Q: The target is a DUF982 domain-containing protein from Mesorhizobium.

Target sequence: MNDKIFPRPVHLKFAPERVRVVRSAWEGLECLGDWPFGHGRRYRAALRSCRDALDGWAPPAKAMRAMIDAAREAHILQ

Starting antibody Fv, numbered sequentially along its heavy (H:) and light (L:) chains: VH: QITLKESGPTLVKPTQTLTLTCTVSGFANEIGKVHWIRQPPGKALEWLGVILEITSPKYNAAFMSRLTITKDNSKNQVVLTMNNMDPVDTATYYCARLRVKVLILAYWGQGTLVTVSS VL: DIQMTQSPSSLSASVGDRVTITCKASQDVDDFLAWYQQKPGKAPKLLIYDATTRATGVPDRFSGSGYGTDFTFTISSLQPEDIATYFCQQSVSLSYTFGQGTKLEIK

This is the structural model for those sequences.
Amino acid sequence: MNDKIFPRPVHLKFAPERVRVVRSAWEGLECLGDWPFGHGRRYRAALRSCRDALDGWAPPAKAMRAMIDAAREAHILQ
Amino acid sequence: QITLKESGPTLVKPTQTLTLTCTVSGFANEIGKVHWIRQPPGKALEWLGVILEITSPKYNAAFMSRLTITKDNSKNQVVLTMNNMDPVDTATYYCARLRVKVLILAYWGQGTLVTVSS
Amino acid sequence: DIQMTQSPSSLSASVGDRVTITCKASQDVDDFLAWYQQKPGKAPKLLIYDATTRATGVPDRFSGSGYGTDFTFTISSLQPEDIATYFCQQSVSLSYTFGQGTKLEIK
């Protein structure tokens, strides 16, 4: 299984003292699997984009942006 | 090869506390995200809760007042504790692990039947 | 919570028949929907995920379709070993919920 590295890390603040740095599509999926927030449009797009990146159907940069959008939707983008 | 196995008592009296252990094998260094699901005889699967990696455990609202899920990474074990058992809690209890790539329950234990009776 | 409602509750069919089971979600789950097979005394086995994708090793006769709230699971030609209960499950929310199940019997 080949991970797909993001062009830049995405910083997620799950709680005041719980920050996670997401560097790859795999790490993105691990965070989405722990996602306690709403499961709205941006969350679902992030799931698809990270999976597509791992399968080689989409560039890692698209998955990175989808994770940023999901974090913004959840108000946890740092 | 990933395997999960539930262990604990098969008979519990009403009002007692049930403790079940799920042992996760085949993953180096990590338990992952493990869910507990039960199935009363002849009835549907009921999701109980999940132990997560980044955030606090999440529980089905119907059970959260008496349900605790914890883990011990050194033993690769996940522990379900359910207080104040009642005969309606008689069920087969399963642990299941998430396959991260597709976020689905791809790995299930064989299940353990817990009977709650006087 | 997202409730999953299956129909029918039980079904009797002959070997070689096409079998169809439906599942409705109380909220839009896109294609994040899985189907499981459970034989008596055994844990559930994943058959379909993402509404249409067969899991590794699952025979072609099993298929799924749907998007949003309405989903269909089909066995194109029923085999004797397909006696089981079948469940749908939404996989969009961490609080997973399952359909009530469809018990499939062979005449």
């Amino acid at each position: 299984m080949n991970d797909k590295i993001f062009p830049r890390p995405v910083h997620l603040k799950f709680a005041p003292e719980r920050v996670r740095v997401v560097r790859s599509a795999w790490e993105g999926l691990e965070c989405l699997g722990d996602w306690p927030f709403g499961h709205g449009r941006r969350y679902r797009a992030a799931l698809r984009s990270c999976r597509d990146a791992l399968d080689g159907w989409a560039p890692p940069a698209k998955a990175m942006r989808a994770m940023i959008d999901a974090a913004r939707e959840a108000h946890i983008l740092q | 090869q990933i395997t999960l196995k539930e262990s604990g008592p098969t008979l519990v009296k009403p009002t007692q506390t049930l403790t079940l252990t799920c042992t996760v094998s085949g993953f180096a260094n990590e338990i992952g995200k493990v869910h507990w699901i039960r199935q009363p005889p002849g009835k549907a699967l009921e999701w109980l809760g999940v132990i997560l990696e980044i955030t606090s455990p999440k529980y089905n609202a119907a059970f959260m007042s008496r349900l605790t899920i914890t883990k011990d990474n050194s033993k690769n074990q996940v522990v379900l504790t359910m207080n104040n058992m009642d005969p309606v809690d008689t069920a087969t209890y399963y642990c299941a692990r998430l396959r991260v790539k597709v976020l689905i329950l791809a790995y299930w234990g064989q299940g353990t039947l817990v009977t709650v009776s006087s | 919570d997202i409730q999953m409602t299956q129909s029918p509750s039980s079904l009797s069919a002959s070997v070689g028949d096409r079998v169809t089971i439906t599942c409705k979600a109380s909220q839009d789950v896109d294609d994040f929907l899985a189907w499981y097979q459970q034989k008596p005394g055994k844990a559930p086995k994943l058959l379909i995920y993402d509404a249409t994708t067969r899991a590794t090793g699952v025979p072609d006769r099993f298929s799924g379709s749907g998007y949003g709230t309405d989903f269909t699971f089909t066995i194109s030609s029923l085999q004797p070993e397909d006696i089981a209960t079948y469940f749908c499950q939404q996989s969009v929310s961490l609080s997973y919920t399952f359909g009530q199940g469809t018990k499939l019997e062979i005449k």

A: All structures and binding changes here are predictions, not measurements.

Q: Which way does predicted binding move with I to S at position H:54?

A: H:I54 lies against target F14, R20, C31 and D34, with backbone hydrogen bonds to R18 and D34. Predicted binding deteriorates. Serine keeps no lasting contact, the binder shifts, and H:K33 loses contacts too. The larger, nonpolar side chain probably helps seat CDR-H2.

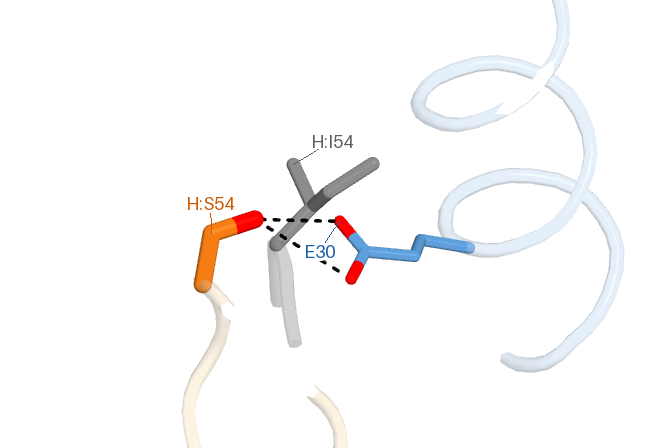
I to S at H:54 near target E30, old binder overlaid on the new pose, with the old side chain gray, the new orange and the target blue. Only one of the repeated predictions is pictured each time, with dashes for its possible hydrogen bonds; the text counts only contacts that most of the models share.

Q: Rank G to S at position H:32 against the template, our best design so far. Which is predicted to bind more strongly?

A: H:G32, in CDR-H1, has no stable target contact. The template is predicted to be stronger. Serine makes none either, but the binder moves and neighboring H:K33 loses contacts with target G33 and D34. Glycine may permit a loop shape that serine disfavors.

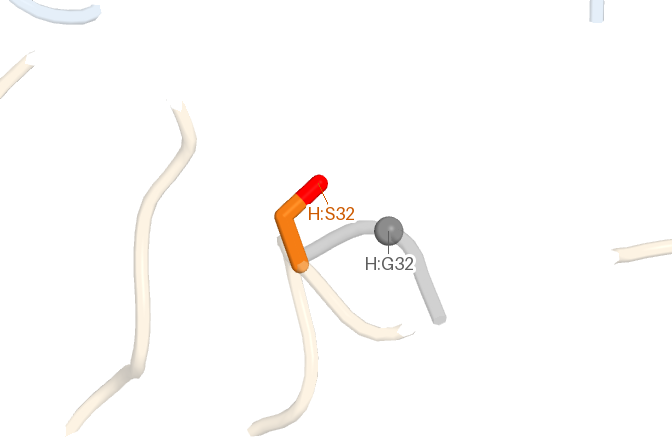
G to S at H:32, old binder overlaid on the new pose.

Q: How does a mutant with V to T at position H:100 and K to Y at position H:101 compare?

A: In CDR-H3, H:V100 touches target W26, L29 and E30. H:K101 touches W26, salt-bridges D55 and bonds to R51 through its backbone. The mutant is expected to underperform. Threonine keeps valine's partners, while tyrosine adds packing and trades the salt bridge for a hydrogen bond. A polar group beside W26 and L29 may be costly, but neither edit is isolated.

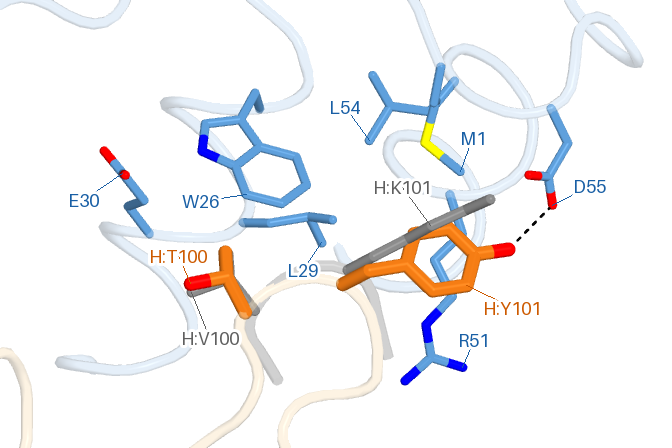
V to T at H:100 and K to Y at H:101, with target W26, L29, R51 and D55.

Q: What is expected from L to Y at position H:52 with V to F at position L:92?

A: H:L52 rests on target D34, and L:V92 on target R44. Predicted binding is greatly impaired. The mutant cannot be placed reliably, so contacts offer no explanation.

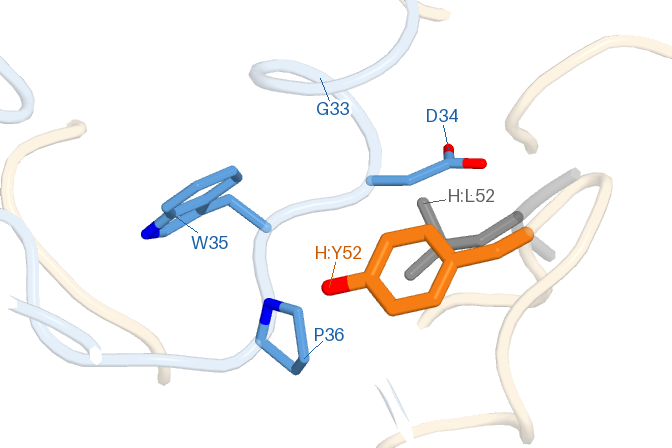
L to Y at H:52, with target G33, D34, W35 and P36.

Q: If we make E to T at position H:30 and K to Y at position H:101, do we lose predicted affinity?

A: H:E30 has no lasting contact, while H:K101 meets target W26, R51 and D55. No, we gain predicted affinity, and this mutant becomes the template. Tyrosine lies against target M1, W26, R51 and D55, hydrogen-bonding to D55. New salt bridges join H:K33 to target E30 and H:E53 to target R20. Broader packing or the removal of a negative charge could be responsible.

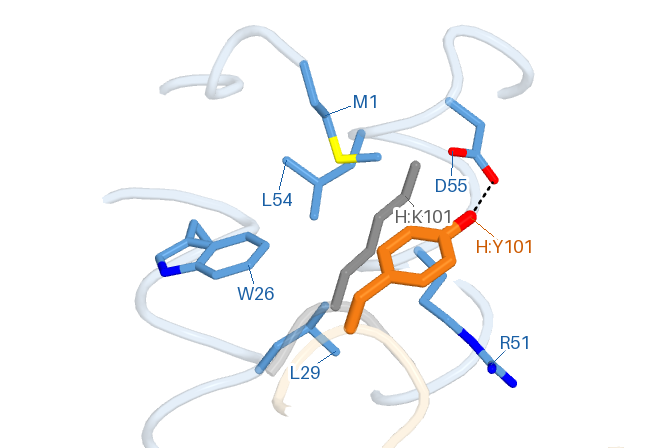
K to Y at H:101, with target M1, W26, R51 and D55.

Q: Does N to I at position H:29, with Y to K at position H:101, give better predicted affinity?

A: H:N29 has no stable contact, and H:Y101 has those just described. No, predicted affinity is about equal, so the template stays. Isoleucine finds no steady partner, while lysine touches target W26 and restores the D55 salt bridge. This cautions against crediting tyrosine alone for the previous gain.

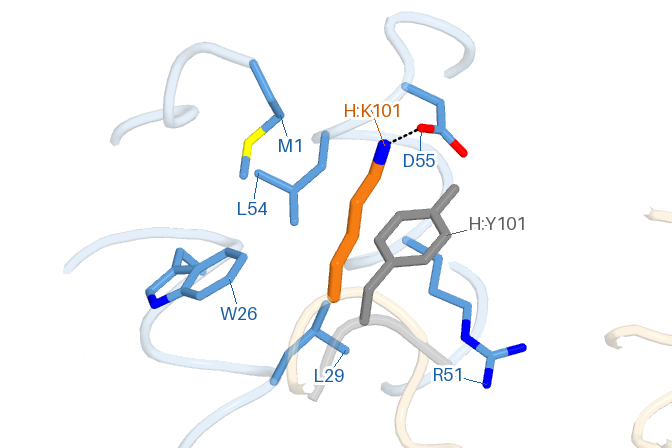
Y to K at H:101, with target M1, W26, R51 and D55.

Q: Which way does predicted binding go with L to D at position H:52 and D to E at position L:30?

A: H:L52 touches target D34 and P36, and L:D30 salt-bridges target R44. Predicted binding deteriorates sharply, with no dependable bound structure. An acid beside D34 may be repelled, though either edit could be at fault.

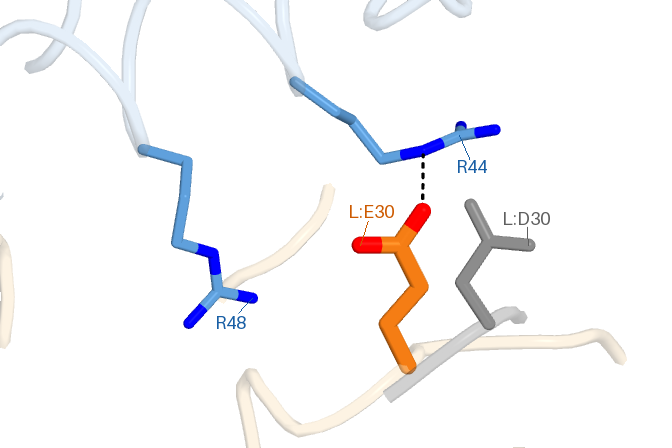
D to E at L:30, with target R44 and R48.

Q: Which ranks higher, L to K at position H:52 or the template?

A: Again, leucine sits against target D34 and P36. The template is predicted to bind more strongly. Lysine touches D34 and hydrogen-bonds to the W35 backbone, but gives up P36, as does H:K58. It forms no salt bridge, so its charge may not repay the lost packing.

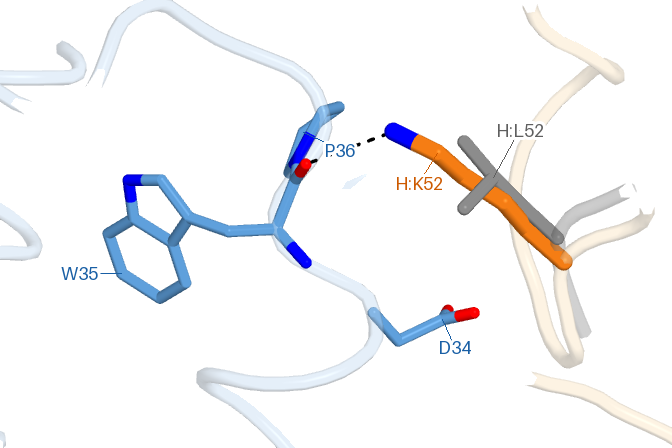
L to K at H:52, with target D34, W35 and P36.

Q: How does L to Y at position H:103 affect the binder?

A: H:L103 nestles against target L32, G33 and L47. The mutant is predicted to underperform. Tyrosine keeps those contacts and hydrogen-bonds to the backbone of target L29 and G33, but H:L98 loses G33. This largely nonpolar patch may suit a smaller aliphatic side chain.

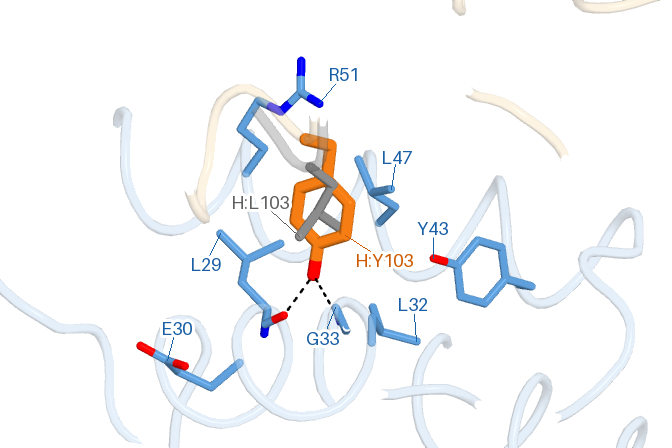
L to Y at H:103, with target L29, L32, G33 and L47.

Q: What is the expected outcome of V to Y at position H:100?

A: H:V100 fits against target W26, L29 and E30. Binding is expected to be severely impaired, and no trustworthy pose emerges. The ring is probably too bulky here.

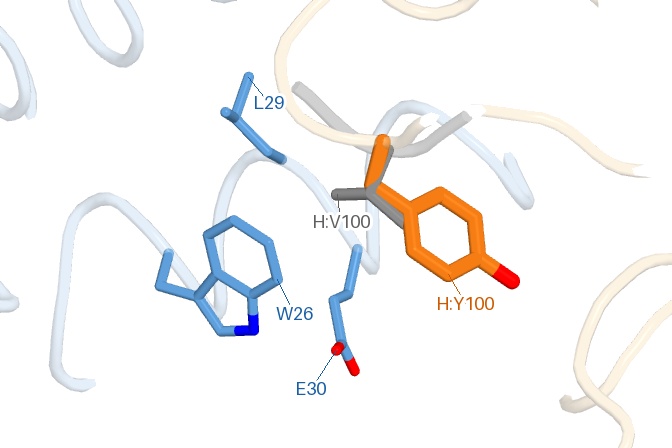
V to Y at H:100, with target W26, L29 and E30.

Q: Do we lose predicted affinity with F to I at position L:32 and Y to H at position L:96?

A: L:F32 leans on target R44 and L47, while L:Y96 has no consistent contact. Yes, predicted affinity falls. Isoleucine only grazes L47, histidine finds no steady partner, and CDR-H2 loses contacts with target P36 and R20. Losing phenylalanine's broad face is a plausible cause, though the other edit may contribute.

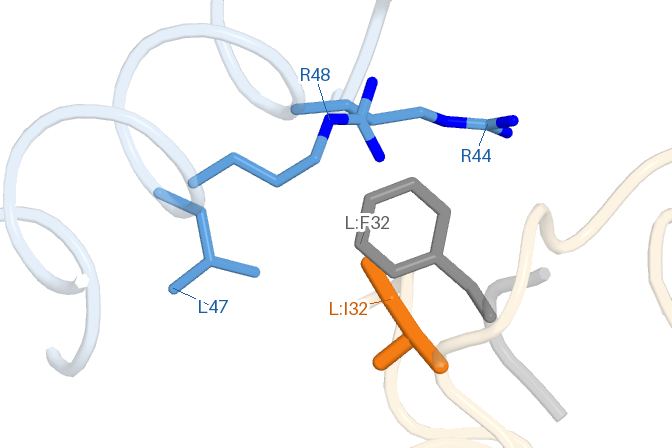
F to I at L:32, with target R44, L47 and R48.

Q: Does L to H at position H:52, with K to L at position H:58, improve predicted affinity?

A: H:L52 touches target D34 and P36, and H:K58 hydrogen-bonds to the P36 backbone. No, predicted affinity is far poorer. Both edits may disturb the hold on this target loop, but without a reliable pose the cause is uncertain.

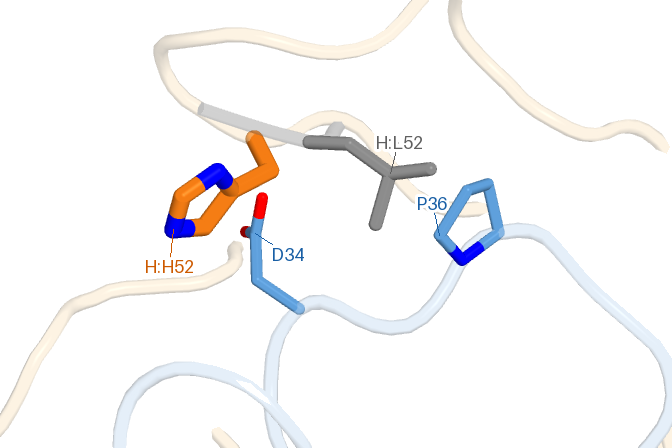
L to H at H:52, overlaid on the template's pose, with target D34 and P36.

Q: In which direction, if any, does D to E at position L:31 move predicted binding?

A: L:D31, in CDR-L1, salt-bridges target R48. Predicted binding improves, making this the template. Glutamate keeps the same bridge. Its extra reach may improve the geometry, though the contacts alone do not explain the gain.

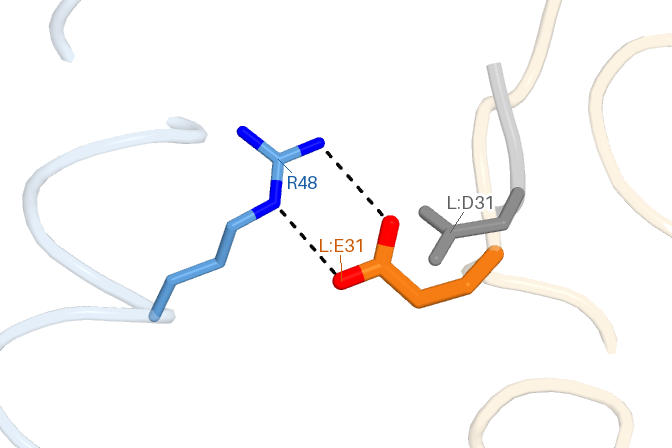
D to E at L:31, with target R48.

Q: How does L to Y at position H:52, with V to F at position L:92, rank against this template?

A: H:L52 touches target D34 and P36. L:V92 touches target R44, and its backbone bonds to target H39. The mutant is predicted to be stronger and becomes the template. Tyrosine spans D34, W35 and P36 and hydrogen-bonds to the W35 backbone, while phenylalanine keeps only R44. Wider loop coverage may help, but neither edit is isolated. The same pair fares far worse in the starting design, so its effect appears to depend on the intervening edits.

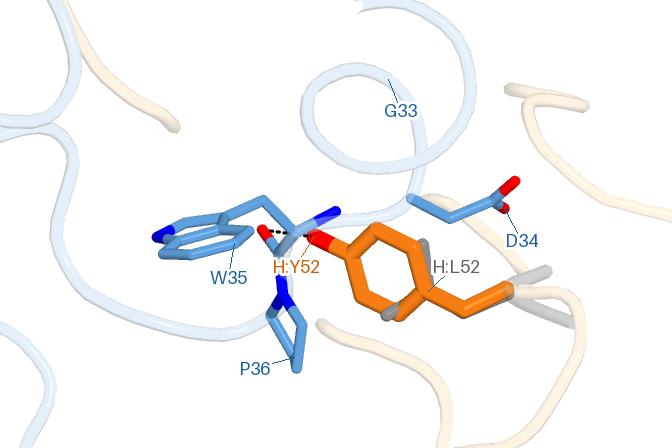
L to Y at H:52, with target G33, D34, W35 and P36.

Q: How does I to T at position H:51 compare?

A: H:I51 only brushes target D34. The mutant is expected to match the template, which stays. Threonine is just as peripheral, which probably explains the tolerance.

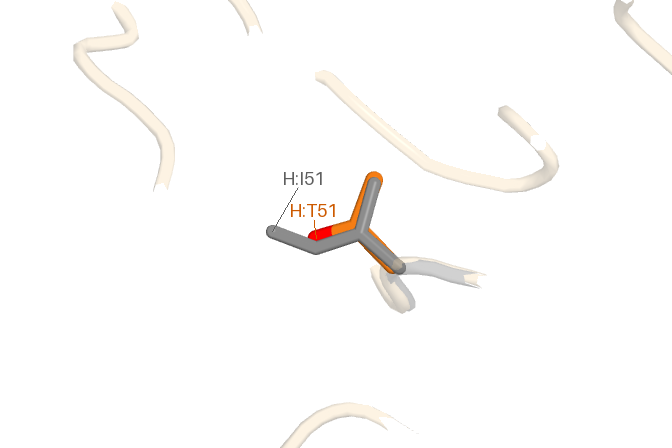
I to T at H:51.

Q: What is expected from Y to R at position H:52?

A: H:Y52 covers target D34, W35 and P36 and bonds to the W35 backbone. Predicted binding is greatly impaired, with no convincing pose. As with lysine, a flexible positive side chain seems ill suited here, despite the nearby acid.

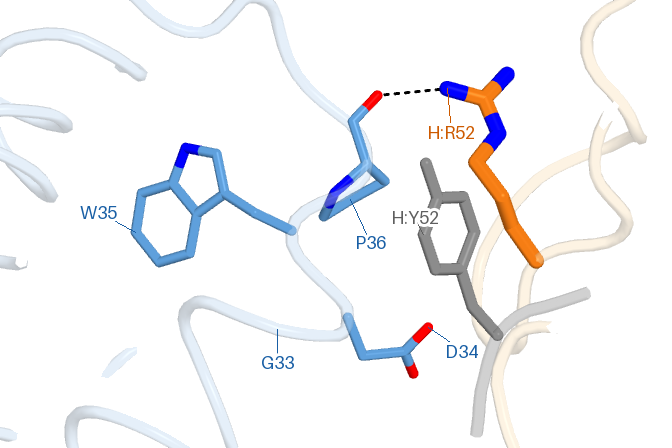
Y to R at H:52, with target G33, D34, W35 and P36.

Q: Which design is best overall?

A: It carries E to T at H:30, L to Y at H:52, K to Y at H:101, D to E at L:31 and V to F at L:92. Its predicted binding is far better than the starting design's, and its interface is modelled with confidence.

Final sequence: VH: QITLKESGPTLVKPTQTLTLTCTVSGFANTIGKVHWIRQPPGKALEWLGVIYEITSPKYNAAFMSRLTITKDNSKNQVVLTMNNMDPVDTATYYCARLRVYVLILAYWGQGTLVTVSS VL: DIQMTQSPSSLSASVGDRVTITCKASQDVDEFLAWYQQKPGKAPKLLIYDATTRATGVPDRFSGSGYGTDFTFTISSLQPEDIATYFCQQSFSLSYTFGQGTKLEIK

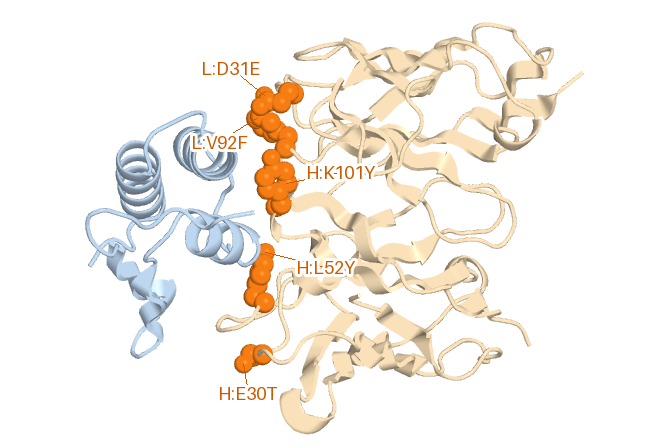
The final complex, target pale blue and binder pale orange, with side chains that differ from the start as orange spheres.

Q: What does this target want from a binder?

A: The predictions favor aliphatic side chains at H:54, against target F14, and at H:100 and H:103, against the helical patch of W26, L29, L32 and L47. They favor tyrosine at H:52 along the target's D34 to P36 loop, paired with L:F92 on R44, though only with the other retained edits. L:F32 offers an aromatic face to R44 and L47, and either tyrosine or lysine at H:101 can engage W26 and D55.

Complementary charges surround this packing. H:K33 meets target E30 and D34, H:E53 meets R20, and L:D30, L:E31 and L:D50 face the target's R44, R48 and R51.

The predictions argue against charged residues at H:52, tyrosine at H:100 or H:103, and serine at H:32 or H:54.